The target is the DUF3024 domain-containing protein from Galactobacter valiniphilus.

Target sequence: MAIREQDLTVIRAWAASYAPEGEDRLGLRAEVDGHRVTIVESVRLVPAVDPADTTIAQLRFTALTELWSLFSAEASGEFHAYEPCGPDERVSTLLAAIDADENGRFWR

Starting binder: NSLSLKGLSPETRKELIKILKKILKVLEKIFEKLIKKLNALVEENPENPEENKEFRITHKIGLRVYAKVPYFQRKIKKLEAQ

Predicted structure:
């Protein structure tokens, strides 16, 4: 059971808008694994070294309820439900919550 | 502490945007110097720059400084959208 293509398009467009125009050192990508979409920030300061990747968040789609849920990432790599923003039919609601970052849980 | 940015007067919001843009310019200048130093250190050992301790320290600092740029850019965007 796959994530709807329209939702993935919304997530990828959101991620693509993250870096300033012309900035090649910074990117945000959506990594899809089943019903989970992990948001990863990638920074490569100089070409001679591999990018430094930081996991920002995870979006999880529950097919039974058709709802998206938002998880924040800990430094340990563990994910915790982001309680201020409950499950929502629209993934864009959760992306807006990541952008707002009212509790400082995503863009540490 | 995350203060609510909604409800600020237009004058206060404009002043905060100005301050944040000044901070961003300083960070960009610091970042430019760090990148120049990193490139010079790469030239000292192009095949394995990470073997140089000074490179590793400068690179770690560069990553931390660079991470603050999107943070301030997002704050400015939120304020300008109000």
């Amino acid at each position: 059971m796959a994530i709807r293509e329209q939702d993935l398009t919304v997530i990828r467009a959101w991620a693509a808008s993250y870096a300033p125009e012309g900035e090649d050192r910074l990117g945000l990508r959506a990594e899809v694994d089943g019903h989970r979409v992990t948001i990863v920030e990638s920074v490569r300061l100089v070409p001679a070294v591999d990018p430094a990747d930081t996991t920002i968040a995870q979006l999880r789609f529950t097919a039974l309820t058709e709802l998206w849920s938002l998880f924040s990432a800990e430094a340990s790599g563990e994910f915790h439900a982001y309680e201020p923003c409950g499950p929502d039919e629209r993934v864009s609601t959760l992306l807006a919550a990541i952008d707002a970052d009212e509790n400082g849980r995503f863009w540490r | 502490n995350s203060l609510s940015l909604k409800g600020l007067s237009p004058e206060t919001r404009k002043e905060l945007i100005k301050i944040l843009k000044k901070i961003l310019k300083v960070l960009e200048k610091i970042f430019e110097k760090l990148i120049k130093k990193l490139n010079a250190l790469v030239e000292e050992n192009p095949e394995n720059p990470e073997e140089n301790k000074e490179f590793r320290i400068t690179h770690k600092i560069g990553l931390r400084v660079y991470a603050k740029v999107p943070y301030f850019q997002r704050k400015i965007k939120k304020l300008e959208a109000q």

Every structure here was computed, and every verdict on binding comes from a prediction of the interface, with nothing measured.

## L16 in helix 2

The binder mutation L16->I left predicted affinity essentially unchanged. Neither side chain made steady contact with the target, and the starting design remained the baseline.

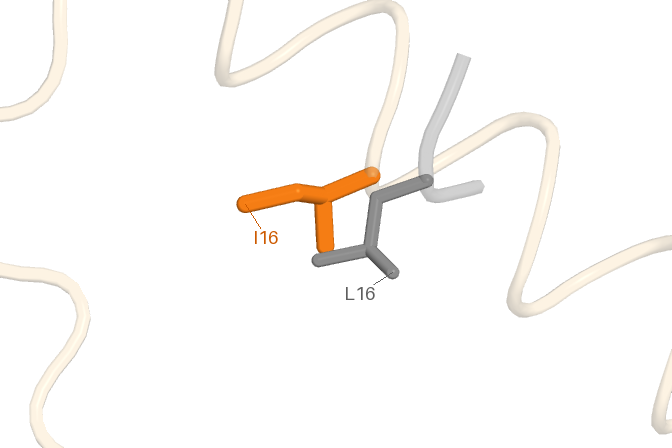
L16->I, with the old side chain gray and the new one orange; target residues, blue in these close-ups, are too distant to appear. Dashes in these pictures mark polar contacts in a single prediction; the discussion ignores those that don't recur across predictions.

## L63 in helix 3

L63->W was predicted to impair binding severely. Leucine had nestled against the target's V43, L45 and A52, whereas the mutant could not be placed on the target with confidence. The indole was probably too bulky for this hydrophobic patch.

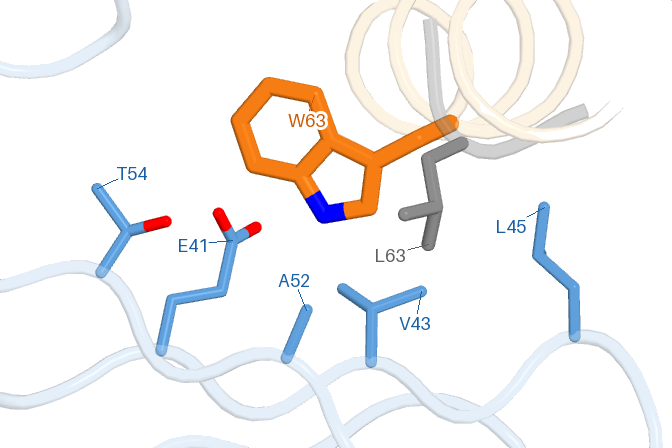
L63->W beside target E41, V43, L45, A52 and T54.

## L3, A67 and P70

With L3->E in helix 1 and A67->P and P70->R in helix 3, predicted affinity rose. Position 3 stayed off the interface, while P67 began to brush the target's E41 and V43. P70 had only grazed target Y18 and L26, but the longer arginine lay against P20 and L26. That extra coverage may have outweighed a lost hydrogen bond from binder S2 to the target's E102 backbone. All three mutations entered the baseline, their separate contributions unknown.

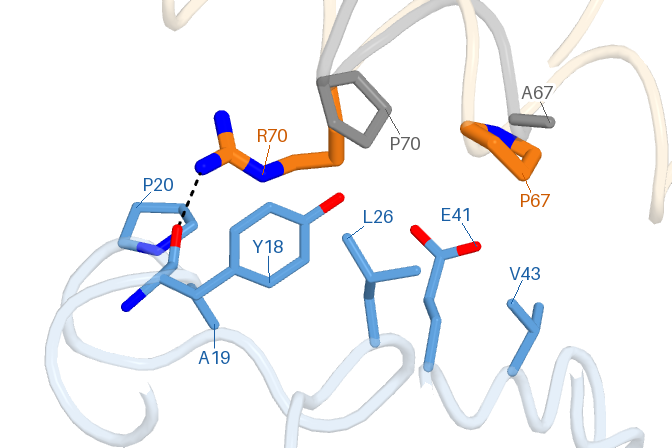
P70->R and A67->P near target Y18, P20, L26, E41 and V43.

## E50, F55 and L63

The mutant combining E50->N, in the loop before helix 3, with F55->L and L63->N was predicted to bind more weakly. Position 50 loosened its hold on target V49, position 55 lost V46, and polar N63 kept only V43 of leucine's partners. New hydrogen bonds elsewhere apparently could not replace this hydrophobic packing.

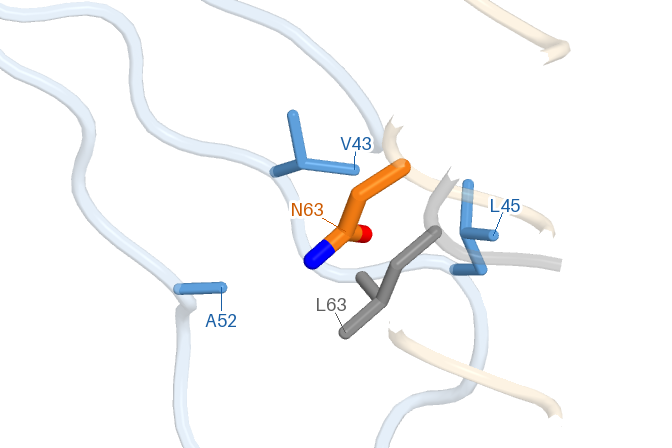
L63->N with target V43, L45 and A52.

## P49 in the loop

Predicted affinity fell with P49->E. The binder's proline had lightly touched target A48 and V49; glutamate grazed only A48, and binder Y66 slipped off target R25. With so little direct contact at stake, proline may have mattered by stiffening the loop.

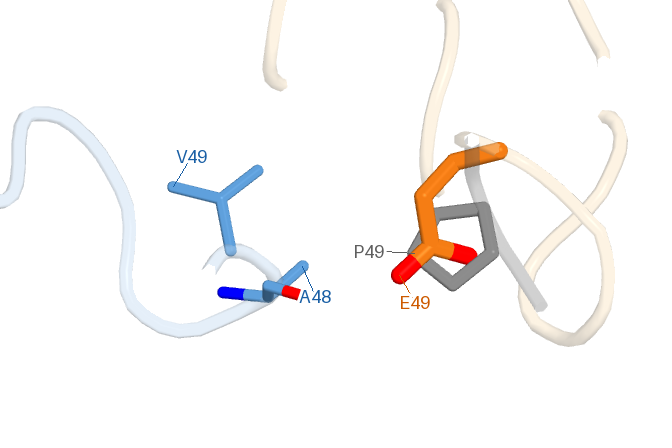
P49->E next to target A48 and V49.

## L38, V42 and R74

Together, L38->A and V42->M in helix 2 and R74->S in helix 3 were predicted to impair binding. Alanine gave up leucine's packing against target L45 and V46, and methionine moved from A48 to V46. Serine lost arginine's packing and hydrogen bond with target Y18. Either shortened side chain could have been responsible.

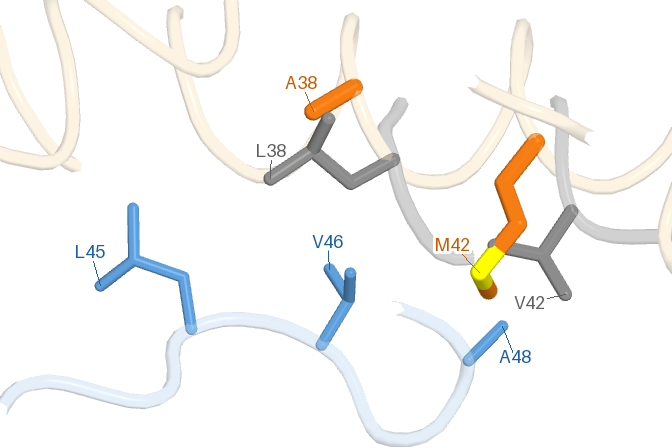
V42->M and L38->A facing target L45, V46 and A48.

## F31, L63 and Y66

F31->Q in helix 2, with L63->M and Y66->K in helix 3, made the binder less likely to bind, by the model. Methionine preserved leucine's contacts, but glutamine abandoned the target's R25 and L45. Lysine still reached both, yet lost tyrosine's contact with L26 and its hydrogen bond to E23. The missing aromatic rings were the likelier cause, though neither was tested alone.

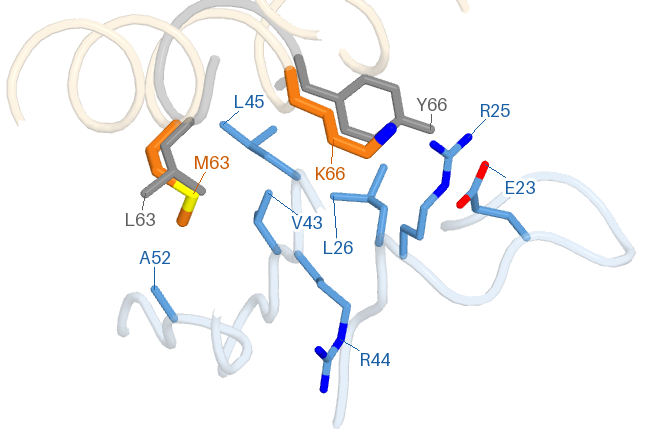
Y66->K and L63->M among target E23, R25, L26, V43, L45 and A52.

## K14, E43 and K68

Predicted binding held level after K14->E and E43->A in helix 2 and K68->E in helix 3. The first two positions had no steady target contact before or after, and K68 had merely skimmed target R108. These peripheral charge changes seemed tolerated but were not kept.

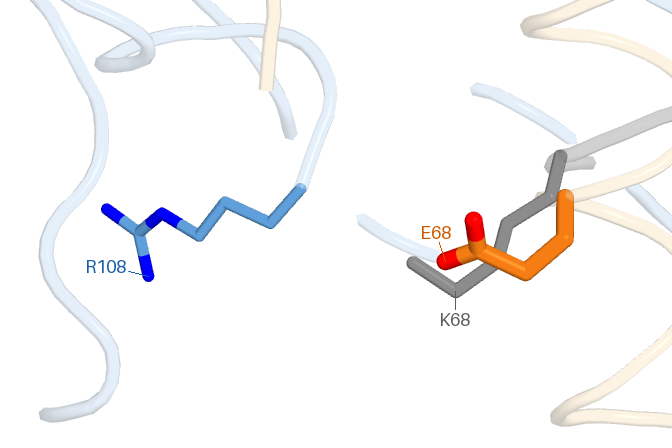
K68->E near target R108.

## H59 in helix 3

The H59->E mutant was predicted to bind more weakly. Histidine had rested on the target's L45 and V49, which glutamate scarcely reached. A carboxylate is costly to strip of water and probably suited these nonpolar neighbors less than a flat ring did.

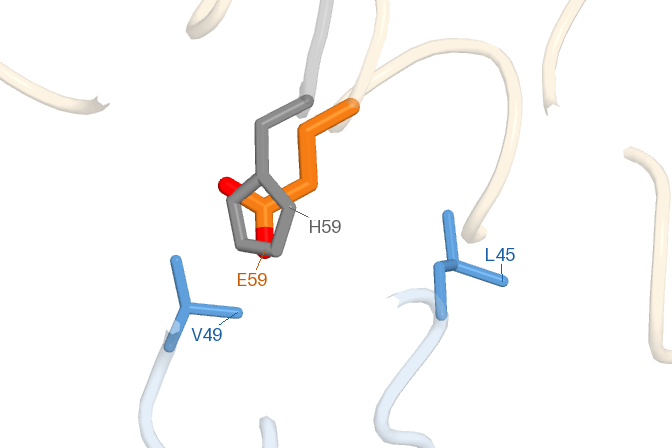
H59->E alongside target L45 and V49.

## Position 63 revisited

L63->F lowered predicted affinity. Phenylalanine met the same target residues as leucine, V43, L45 and A52, but the distant hydrogen bond between binder R74 and target Y18 disappeared. Taken with the tryptophan result, this suggested that a ring here wedges the helix out of position.

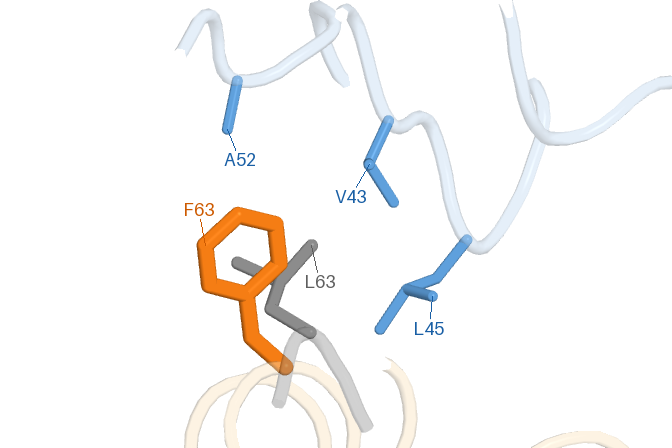
L63->F against target V43, L45 and A52.

## Q73 in helix 3

Q73->E was predicted to improve binding greatly, and this mutant became the baseline. Neither residue steadily touched the target, so direct contact did not explain the gain. Nearby, binder R70 gained packing against target E23, Y71 settled onto target W107, and K75 hydrogen-bonded to the target's A100 backbone, although R74 lost its hydrogen bond to Y18. The glutamate may have helped orient this basic stretch of helix.

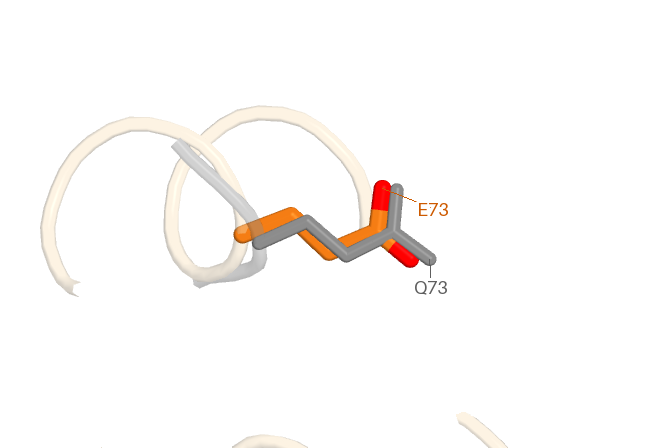
Q73->E, with no target residue near enough to draw.

## P49, R74 and K78

Combining P49->V in the loop with R74->L and K78->Q toward the C-terminus reduced predicted affinity. The contacts hardly changed and offered no explanation: V49 still brushed target A48 and V49, L74 lay on Y18, and Q78 grazed D99. A looser loop or less positive charge near target D99 might have contributed.

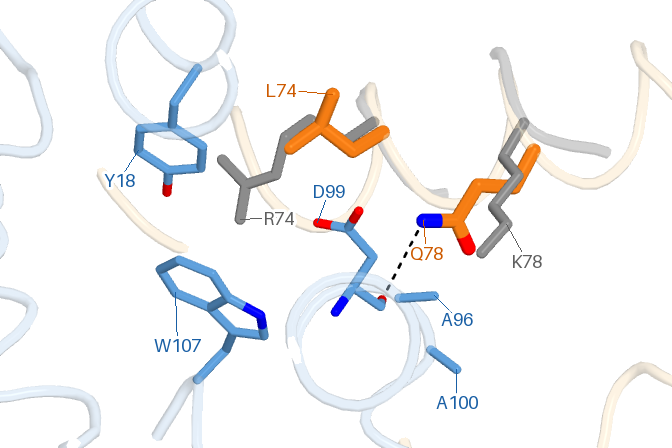
R74->L and K78->Q near target Y18, D99, A100 and W107.

## S2, N39 and R70

S2->F in helix 1, N39->E in helix 2 and R70->L in helix 3 together left predicted affinity about the same. Positions 2 and 39 were marginal to the interface. Leucine covered target P20, E23 and L26 but could not make arginine's salt bridge to E23 or hydrogen bond to the Y18 backbone. Binder R74 perhaps compensated, taking over that backbone bond and pairing with target D99. The baseline stood.

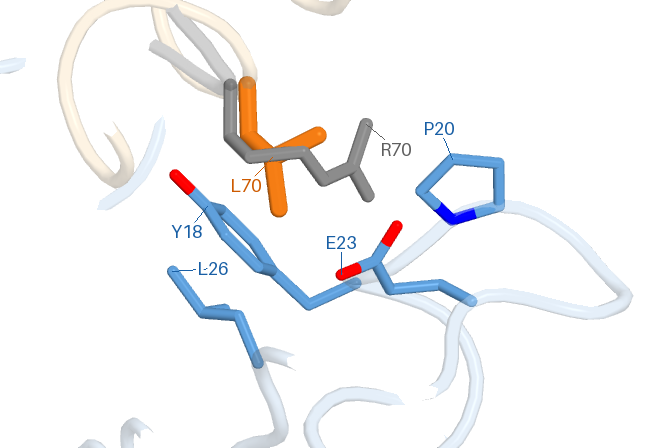
R70->L with target Y18, P20, E23 and L26.

## P49, F55 and K75

The mutant carrying P49->D in the loop and F55->W and K75->R in helix 3 was predicted to bind far more weakly. Aspartate lost touch with the target, tryptophan stayed on target V49, and arginine dropped lysine's hydrogen bond to A100. Binder I35 and L38 also came away from target L45, suggesting that helix 2 had been displaced, though no single mutation could be blamed.

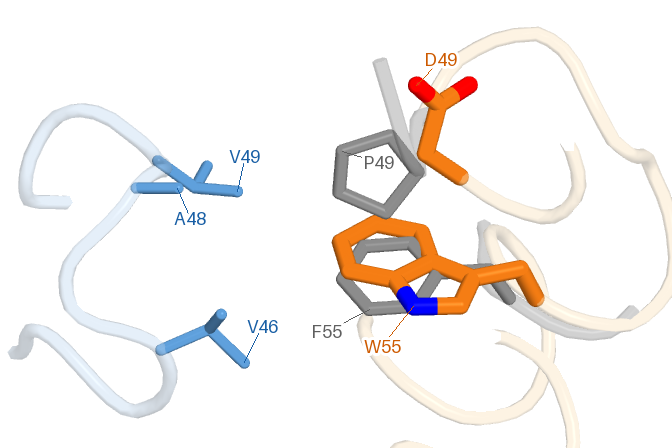
F55->W and P49->D beside target V46, A48 and V49.

## K75 in helix 3

K75->Y was predicted to impair binding. Lysine had donated a hydrogen bond to the target's A100 backbone, while tyrosine found no steady partner. Binder R70 also lost its bond to target Y18 and its packing on E23. Since arginine had missed A100 too, lysine's particular geometry seemed to matter beyond its charge.

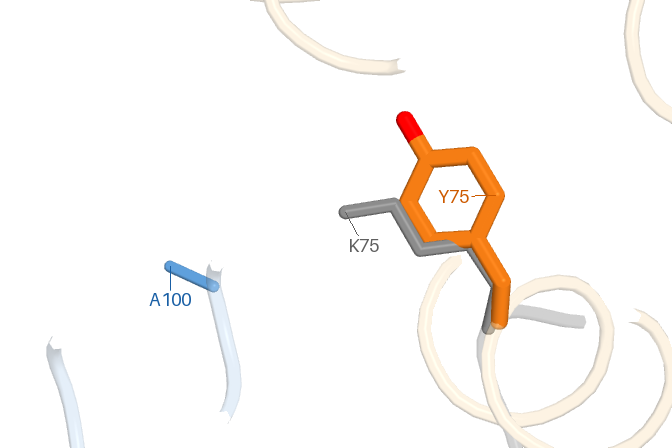
K75->Y near target A100.

## F55 in helix 3

On its own, F55->L sent predicted affinity sharply down. Phenylalanine had sat firmly against target V49, which leucine only skimmed. Farther away, binder I35, P67 and R70 lost packing on target R25, L26 and E23, respectively. The ring may therefore have helped set how the whole binder lay.

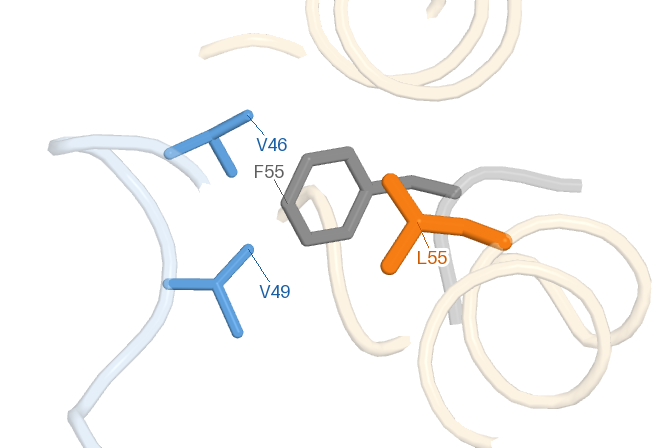
F55->L facing target V46 and V49.

## P67 in helix 3

With P67->V, the binder was much less likely to bind, by the model. Proline had leaned on target L26; valine met R108 instead, and neighboring Y66 lost its packing against target E23 and R25. Proline's compact ring, or the bend it can give a helix, probably kept this segment seated.

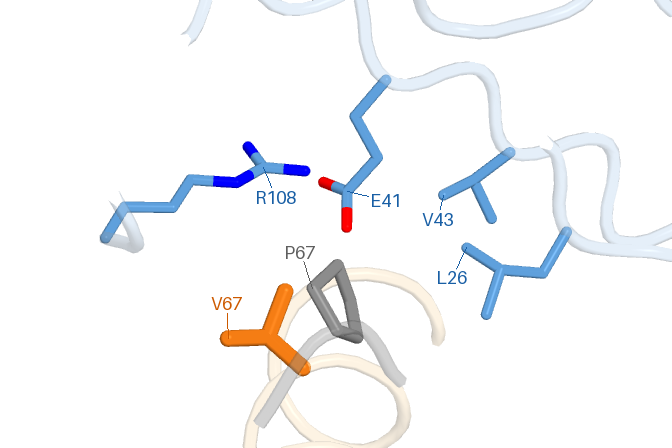
P67->V among target L26, E41, V43 and R108.

## S2 in helix 1

S2->P made no real difference to predicted binding. Serine had only a glancing contact with target E102 and proline had no steady one, so the N-terminus seemed to contribute little. The baseline kept serine.

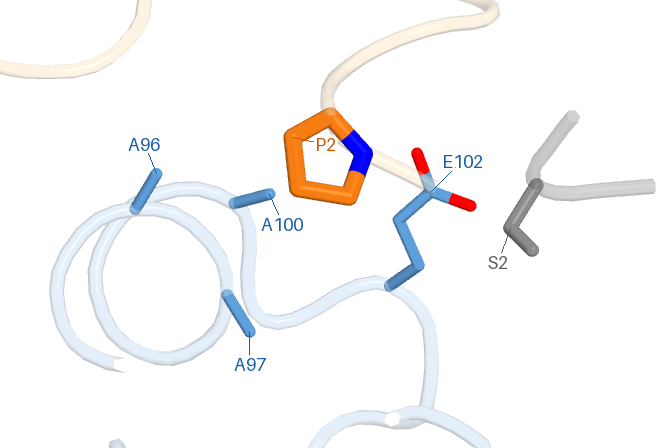
S2->P near target A100 and E102, with the old binder laid onto the new pose.

## I35 in helix 2

The I35->M mutant was predicted to bind more weakly. Isoleucine had spanned the target's R25 and L45, but methionine held only L45, and binder V42 and R70 also shed contacts. A rigid, branched side chain probably fitted here better than a flexible one.

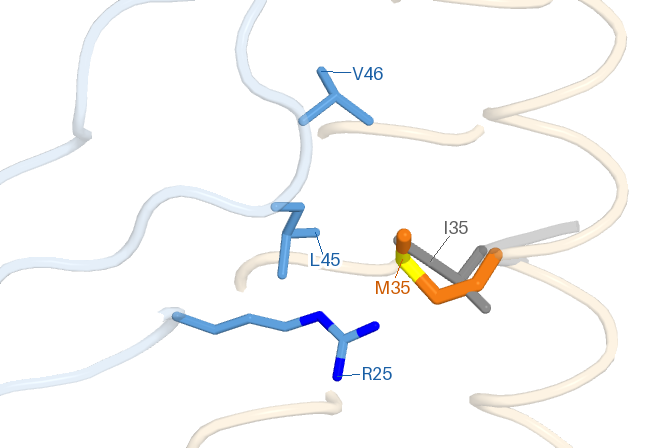
I35->M with target R25, L45 and V46.

## What the target wants

The best design carried L3->E, A67->P, P70->R and Q73->E. It was predicted to bind far more tightly than the start, with a confidently modelled interface.

Final binder: NSESLKGLSPETRKELIKILKKILKVLEKIFEKLIKKLNALVEENPENPEENKEFRITHKIGLRVYPKVRYFERKIKKLEAQ

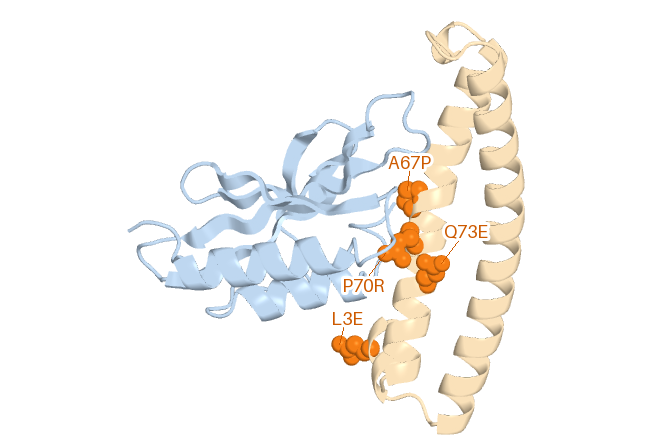
The final complex, with the target pale blue, the binder pale orange and the mutated side chains as orange spheres.

The predictions favored close-fitting, largely nonpolar packing around the target's L45, supplied by binder F31, I35, L38, H59, L63 and Y66. Single mutants supported isoleucine at 35, histidine at 59 and leucine at 63, while evidence for the others came only from combinations. Binder F55 against target V49 and P67 against target L26 were especially sensitive to replacement, and proline was preferred in the loop at 49.

Farther along helix 3, the model favored lysine at 75 for the target's A100 backbone and glutamate at 73, despite its lack of direct contact. Binder Y71 and R74 covered target W107 and Y18. R70 paired with target E23, although leucine was tolerated there in one combination.

The changes to avoid, by these predictions, were aromatic rings at 63, acids at 49 or 59, a smaller side chain at 55, and the loss of P67 or K75. Peripheral positions such as 2 and 16 appeared to offer more freedom.